Engineer: Which surface does this nanobody cover on its target, a DUF4248 domain-containing protein from Parabacteroides?

The target is: MKIQTYSTKELAMMYFDSEPSSSTRQLKSWIERNKELKIKLIANGYSNRQRIWTPKQVELLFHYLGEP

The starting binder is: ELQLVESGGGLVQAGGSLTVSCAASGSTDDILSMGWSRQAPGKERELVAEIRRVGGTNYADTVKGRFTISRDNAKNTLYLQMNSLKPEDTAMYYCAAKVRSLVGPDSPEYWGQGTQVTVSG

Analyst: It covers a patch of helices and loops including target Tyr15, Phe16, Trp30, Arg33 and the stretch from His63 to Pro68. Numbering is sequential along each chain, with no antibody scheme. All structures and outcomes here are predicted rather than measured.

Engineer: With the start as our reference, what does p.Arg100Leu do?

Analyst: Binder Arg100, in CDR3, lies against target Tyr15, Phe16 and Trp30 and hydrogen-bonds to the Tyr15 backbone. The variant ranks far better and becomes the reference. The pose shifts, setting Leu100 against target Trp30 and Arg33, where a compact hydrophobic group probably fits well. Binder Asp30 gains a salt bridge to target Arg33, binder Leu32 moves onto Trp30, and binder Arg52 trades its Glu67 salt bridge for contact with Pro68.

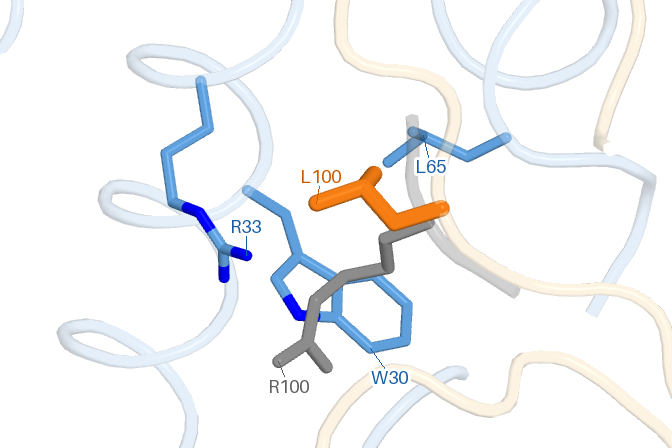
Mutation p.Arg100Leu, with the old binder laid onto the new pose, the old side chain gray, the new orange, and target Trp30, Arg33 and Leu65 blue. Here and below, any dashes link polar atoms that lie close in one sampled model; the text counts only contacts that most of the models share.

Engineer: What about p.Gly104Thr, also in CDR3?

Analyst: The glycine backbone hydrogen-bonds to target Asn34. The mutation is predicted to be very harmful. No reliable pose emerges, so I can only infer that the loop needs glycine's small size or flexibility.

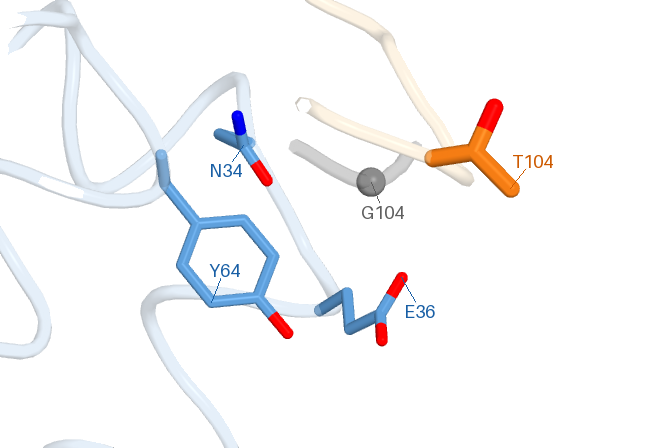
Mutation p.Gly104Thr with target Asn34, Glu36 and Tyr64.

Engineer: And p.Arg52Ile, in CDR2?

Analyst: The arginine rests on target Pro68 and hydrogen-bonds to its backbone. This variant ranks far worse and cannot be placed with confidence. Isoleucine's side chain donates no hydrogen bonds, which may be the problem.

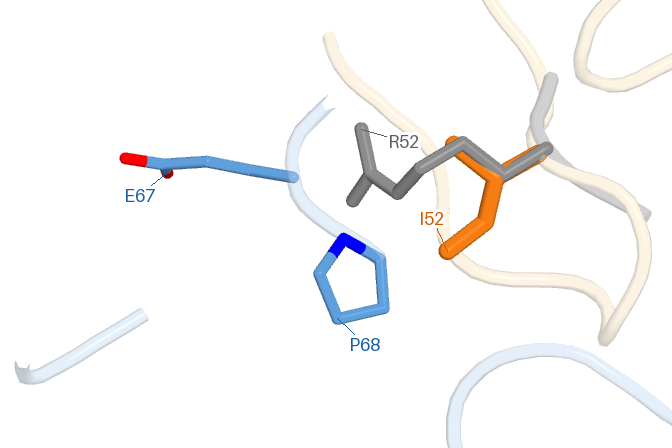
Mutation p.Arg52Ile beside target Glu67 and Pro68.

Engineer: How does p.Gly56Arg fare?

Analyst: This CDR2 glycine has no consistent contact with the target. The mutation is predicted to stabilize the complex and joins the reference. Arg56 hydrogen-bonds to the backbone of target Glu67 and Pro68. Its length and positive charge probably suit this acidic end of the chain.

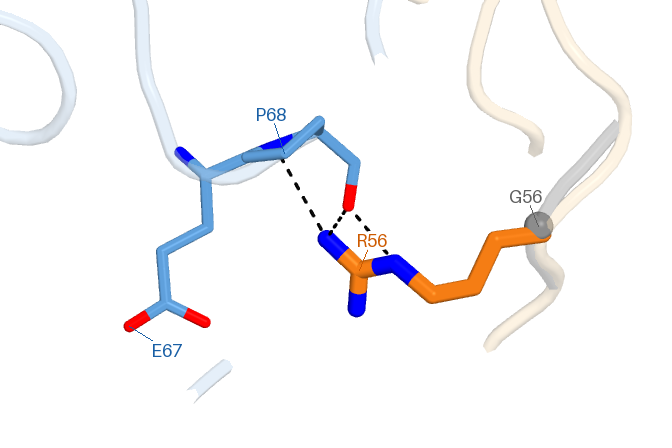
Mutation p.Gly56Arg with target Glu67 and Pro68.

Engineer: Back in CDR3, what happens with p.Leu102Tyr?

Analyst: The leucine leans on target Arg33 and shares a backbone hydrogen bond with target Lys35. The variant is expected to be a much weaker binder. Tyrosine keeps both contacts and adds a hydrogen bond to Arg33, so the contacts don't explain the drop. The ring may be too bulky.

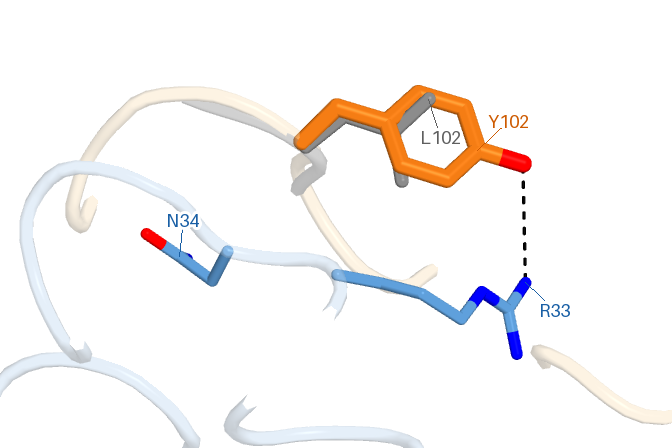
Mutation p.Leu102Tyr near target Arg33 and Asn34.

Engineer: And p.Leu102Pro?

Analyst: Compared with leucine and its contacts to target Arg33 and Lys35, proline is predicted to be harmless, ranking about level, and the reference keeps leucine. The Arg33 packing goes, but the Lys35 backbone bond survives. Binder Val103 gains packing against target Glu36, perhaps compensating.

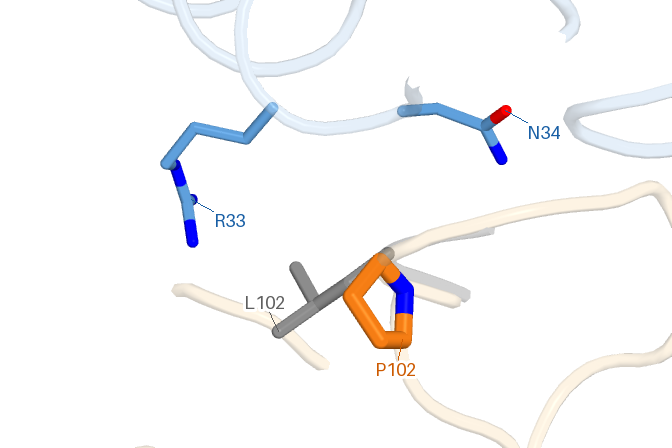
Mutation p.Leu102Pro with target Arg33 and Asn34.

Engineer: What does p.Leu100Phe do?

Analyst: Binder Leu100 sits against target Trp30 and Arg33. The mutation is predicted to destabilize the complex greatly. Phenylalanine keeps those partners and adds target Asn34 and Leu65, but binder Leu102 and Val103 lose their backbone bonds to target Lys35 and Glu36. The larger ring probably pushes the loop out of place.

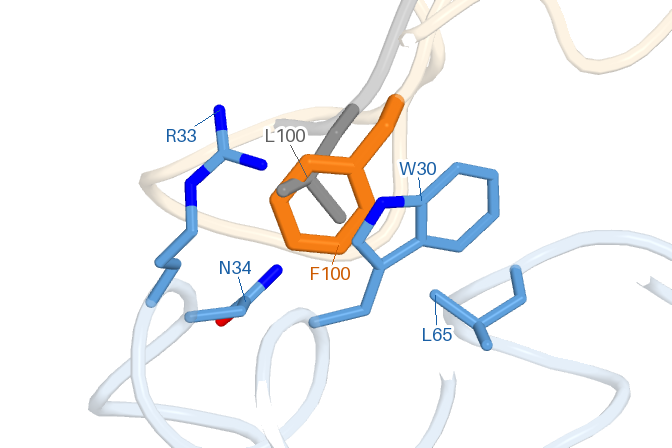
Mutation p.Leu100Phe among target Trp30, Arg33, Asn34 and Leu65.

Engineer: What about its neighbour, with p.Ser101Ala?

Analyst: The serine hydrogen-bonds to target Asn34 through its backbone. Alanine ranks worse. That bond remains, so the contacts offer no explanation, though the hydroxyl might help shape CDR3.

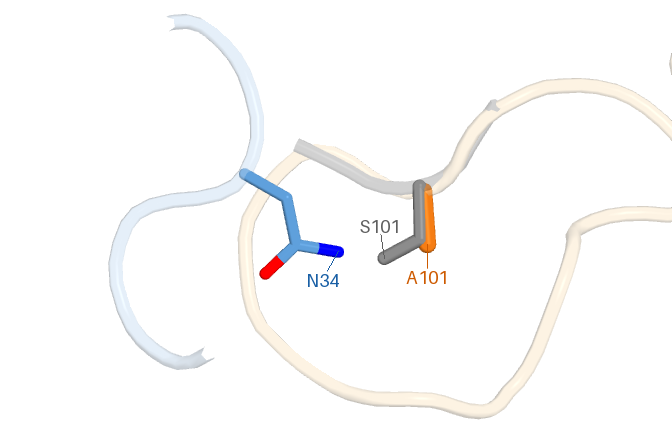
Mutation p.Ser101Ala beside target Asn34.

Engineer: And p.Ser101Thr?

Analyst: Replacing the same serine, bonded to target Asn34, is this time predicted to be very harmful. There is no trustworthy pose to inspect. Threonine retains a hydroxyl, so its branching may be what the loop cannot accommodate.

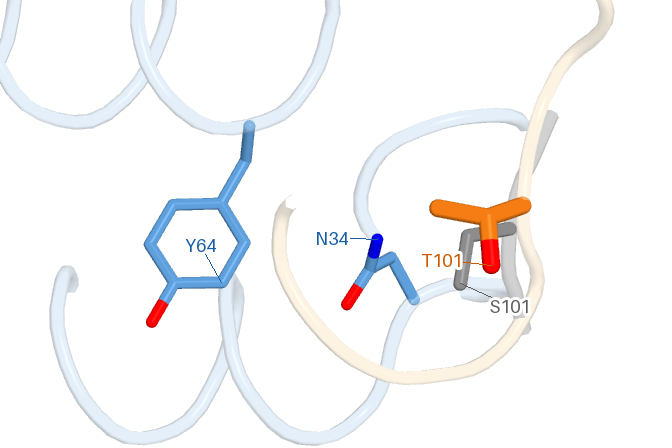
Mutation p.Ser101Thr with target Asn34 and Tyr64.

Engineer: How does p.Gly104Ser compare with the reference?

Analyst: It replaces the glycine whose backbone bonds to target Asn34, and ranks far worse. As with threonine here, the binder's placement is uncertain. Even a small side chain seems too much, suggesting tight space or a backbone conformation that favors glycine.

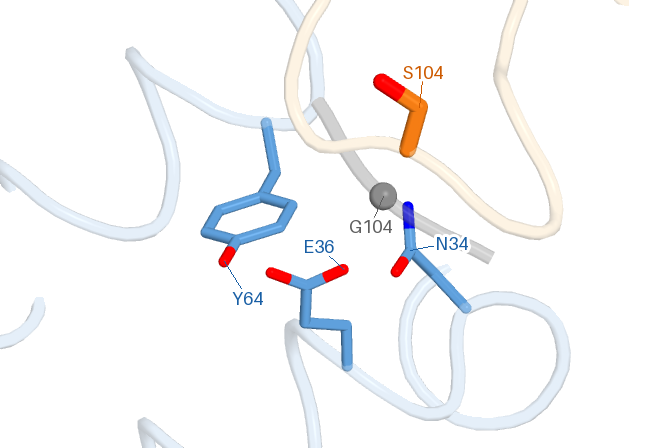
Mutation p.Gly104Ser near target Asn34, Glu36 and Tyr64.

Engineer: What comes of p.Leu102Glu?

Analyst: Leucine touches target Arg33 and bonds to the Lys35 backbone. The variant ranks about the same and is not carried forward. Glutamate keeps the backbone bond and forms a salt bridge with Arg33, which plausibly makes up for the lost packing.

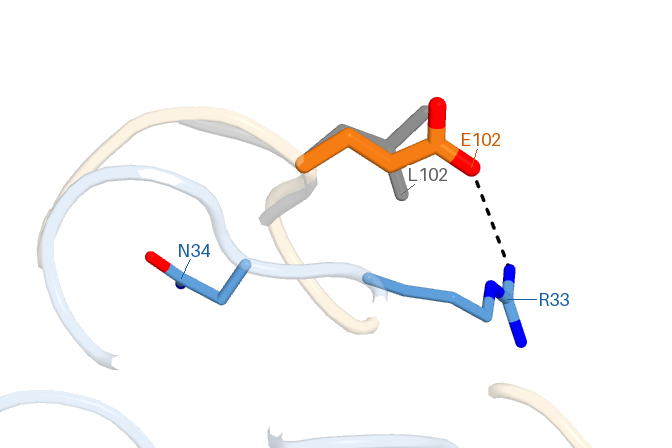
Mutation p.Leu102Glu with target Arg33 and Asn34.

Engineer: And p.Leu102Gln?

Analyst: Against that same leucine on target Arg33 and Lys35, this variant is expected to be a weaker binder. Only the Lys35 backbone bond remains. Glutamine apparently gives up the packing with nothing in return, lacking glutamate's charge and the neighbouring contact seen with proline.

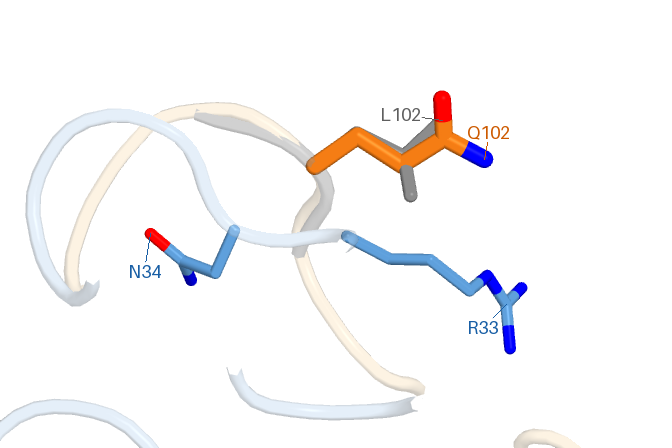
Mutation p.Leu102Gln beside target Arg33 and Asn34.

Engineer: In CDR2, what does p.Arg53Gln do?

Analyst: In the reference, this arginine lies against target Phe16. The mutation is predicted to be harmful. Glutamine still touches Phe16, while binder Val54 loses target Asp17 and gains a backbone bond to Tyr15. The cause is unclear, but arginine's flat, charged tip may suit the aromatic surroundings better.

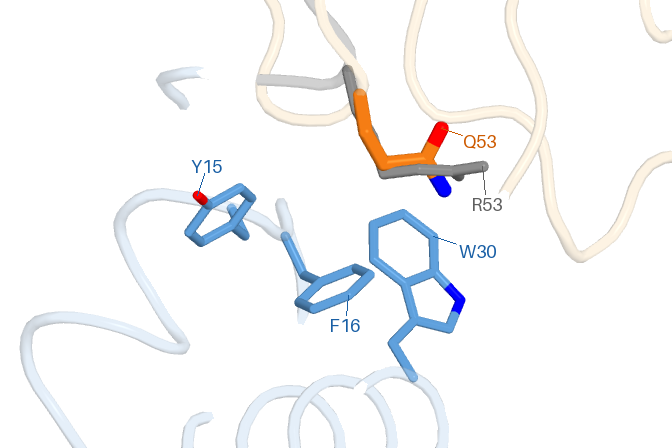
Mutation p.Arg53Gln with target Tyr15, Phe16 and Trp30.

Engineer: What about p.Val54Gly?

Analyst: This CDR2 valine contacts target Met14, Tyr15, Phe16 and Asp17. The variant is expected to be a stronger binder and becomes the reference. Gly54 makes a backbone-to-backbone hydrogen bond with Tyr15, and binder Arg53 now reaches target Trp30. Removing the side chain probably lets the loop settle closer, outweighing the lost packing.

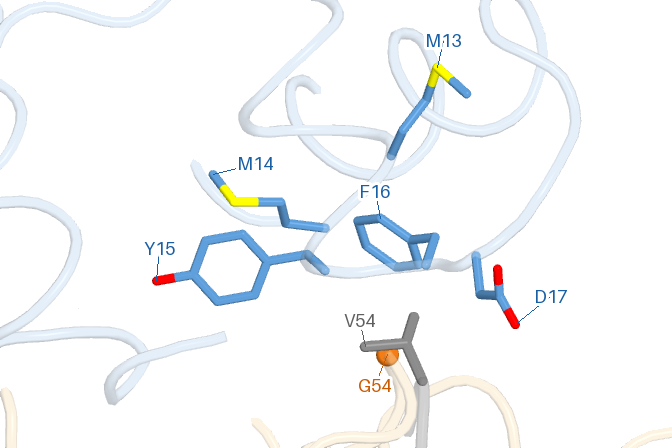
Mutation p.Val54Gly alongside target Met13 through Asp17.

Engineer: And from there, p.Gly54Ser?

Analyst: Glycine's contact is that backbone bond to target Tyr15. Serine ranks worse. It instead touches target Pro68 and hydrogen-bonds to its backbone, while binder Arg52 loses a bond it now makes to the target Leu65 backbone. Like valine, serine may prevent the close fit glycine allows.

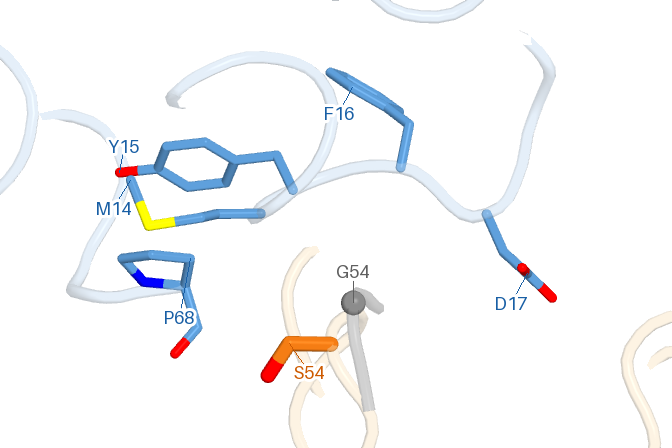
Mutation p.Gly54Ser with target Met14 through Asp17 and Pro68.

Engineer: How does p.Leu100Tyr fare?

Analyst: Exchanging the leucine on target Trp30 and Arg33 for tyrosine is predicted to be very harmful. Tyrosine keeps both partners, touches target Leu65 and hydrogen-bonds to the Trp30 backbone. However, binder Arg52 and Val103 lose their bonds to the backbone of target Leu65 and Glu36. As with phenylalanine, the ring seems to gain contacts at other residues' expense.

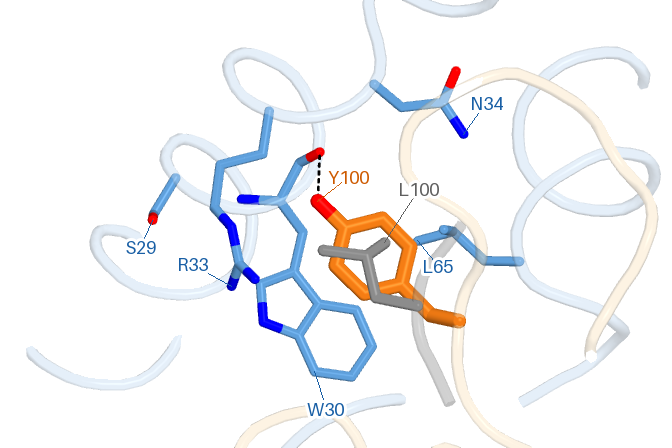
Mutation p.Leu100Tyr among target Ser29, Trp30, Arg33, Asn34 and Leu65.

Engineer: What happens with p.Ser101Leu?

Analyst: Serine's backbone bonds to target Asn34, and the mutation is predicted to destabilize the complex severely. That bond persists and binder Gly104 gains one to target Glu36, but binder Arg52 and Val103 again lose their bonds to Leu65 and Glu36. Taken with alanine and threonine, this suggests a need for something small, unbranched and polar.

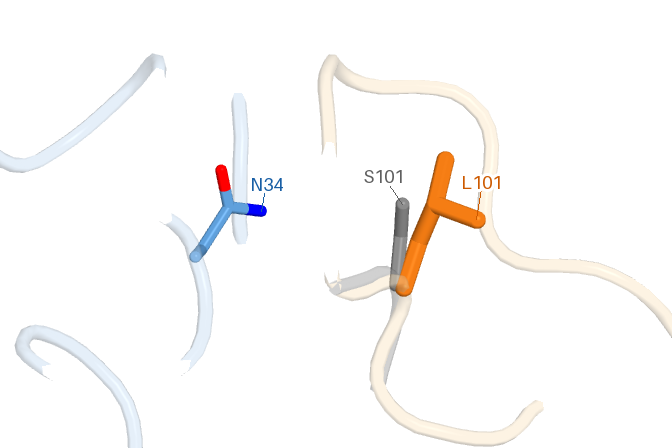
Mutation p.Ser101Leu beside target Asn34.

Engineer: And p.Arg52Asn?

Analyst: The arginine now hydrogen-bonds to the backbone of target Leu65 and Glu67 and rests on Pro68. The variant ranks far worse. Asparagine touches and bonds to Pro68 alone, and binder Gly54 loses its bond to target Tyr15. Like isoleucine, it probably lacks the reach needed here.

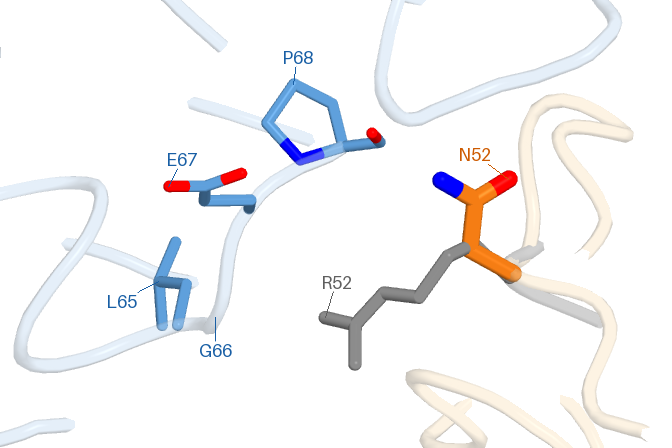
Mutation p.Arg52Asn with target Leu65 through Pro68.

Engineer: What does p.Arg53Leu do?

Analyst: This arginine lies against target Phe16 and Trp30. The variant is expected to be a much weaker binder. Leucine touches both rings too, so packing alone doesn't account for it. Since glutamine also falls short, attraction between a positive charge and aromatic rings may matter.

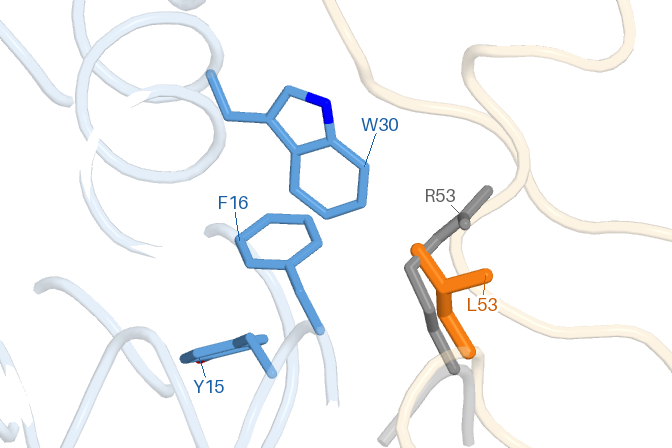
Mutation p.Arg53Leu near target Tyr15, Phe16 and Trp30.

Engineer: Which design ranks best overall?

Analyst: The one carrying p.Val54Gly + p.Gly56Arg + p.Arg100Leu. It ranks far better than the start, and its interface is predicted with confidence.

Its sequence is: ELQLVESGGGLVQAGGSLTVSCAASGSTDDILSMGWSRQAPGKERELVAEIRRGGRTNYADTVKGRFTISRDNAKNTLYLQMNSLKPEDTAMYYCAAKVLSLVGPDSPEYWGQGTQVTVSG

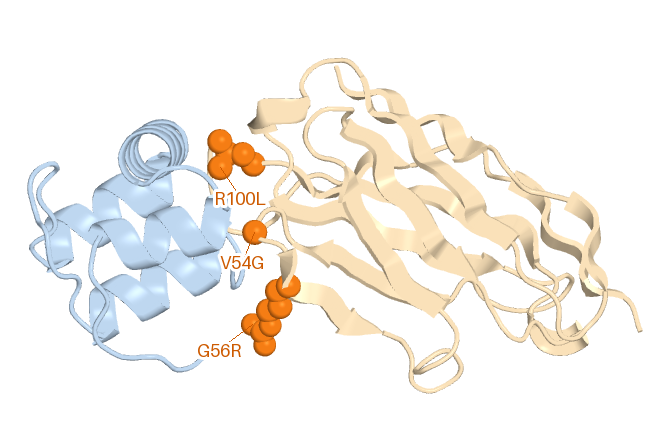
The whole final complex, with the target pale blue, the binder pale orange and side chains that differ from the start as orange spheres.

Engineer: So what does this target want from a binder?

Analyst: The predictions favor a CDR3 whose backbone hydrogen-bonds along target Asn34, Lys35 and Glu36. That goes with leucine at binder position 100, against target Trp30 and Arg33, serine at 101 and glycine at 104. Position 102 is more tolerant, accepting leucine, proline or glutamate, though not glutamine or tyrosine.

In CDR2, they favor arginines at 52 and 56 for the target's C-terminal end, arginine at 53 against target Phe16 and Trp30, and glycine at 54 to meet the Tyr15 backbone. They disfavor aromatic rings at 100, extra bulk at 101 or 104, and shorter, uncharged replacements at 52 or 53. Above all, they discourage adding side-chain contacts at the cost of the hydrogen bonds these loops make to the target's backbone.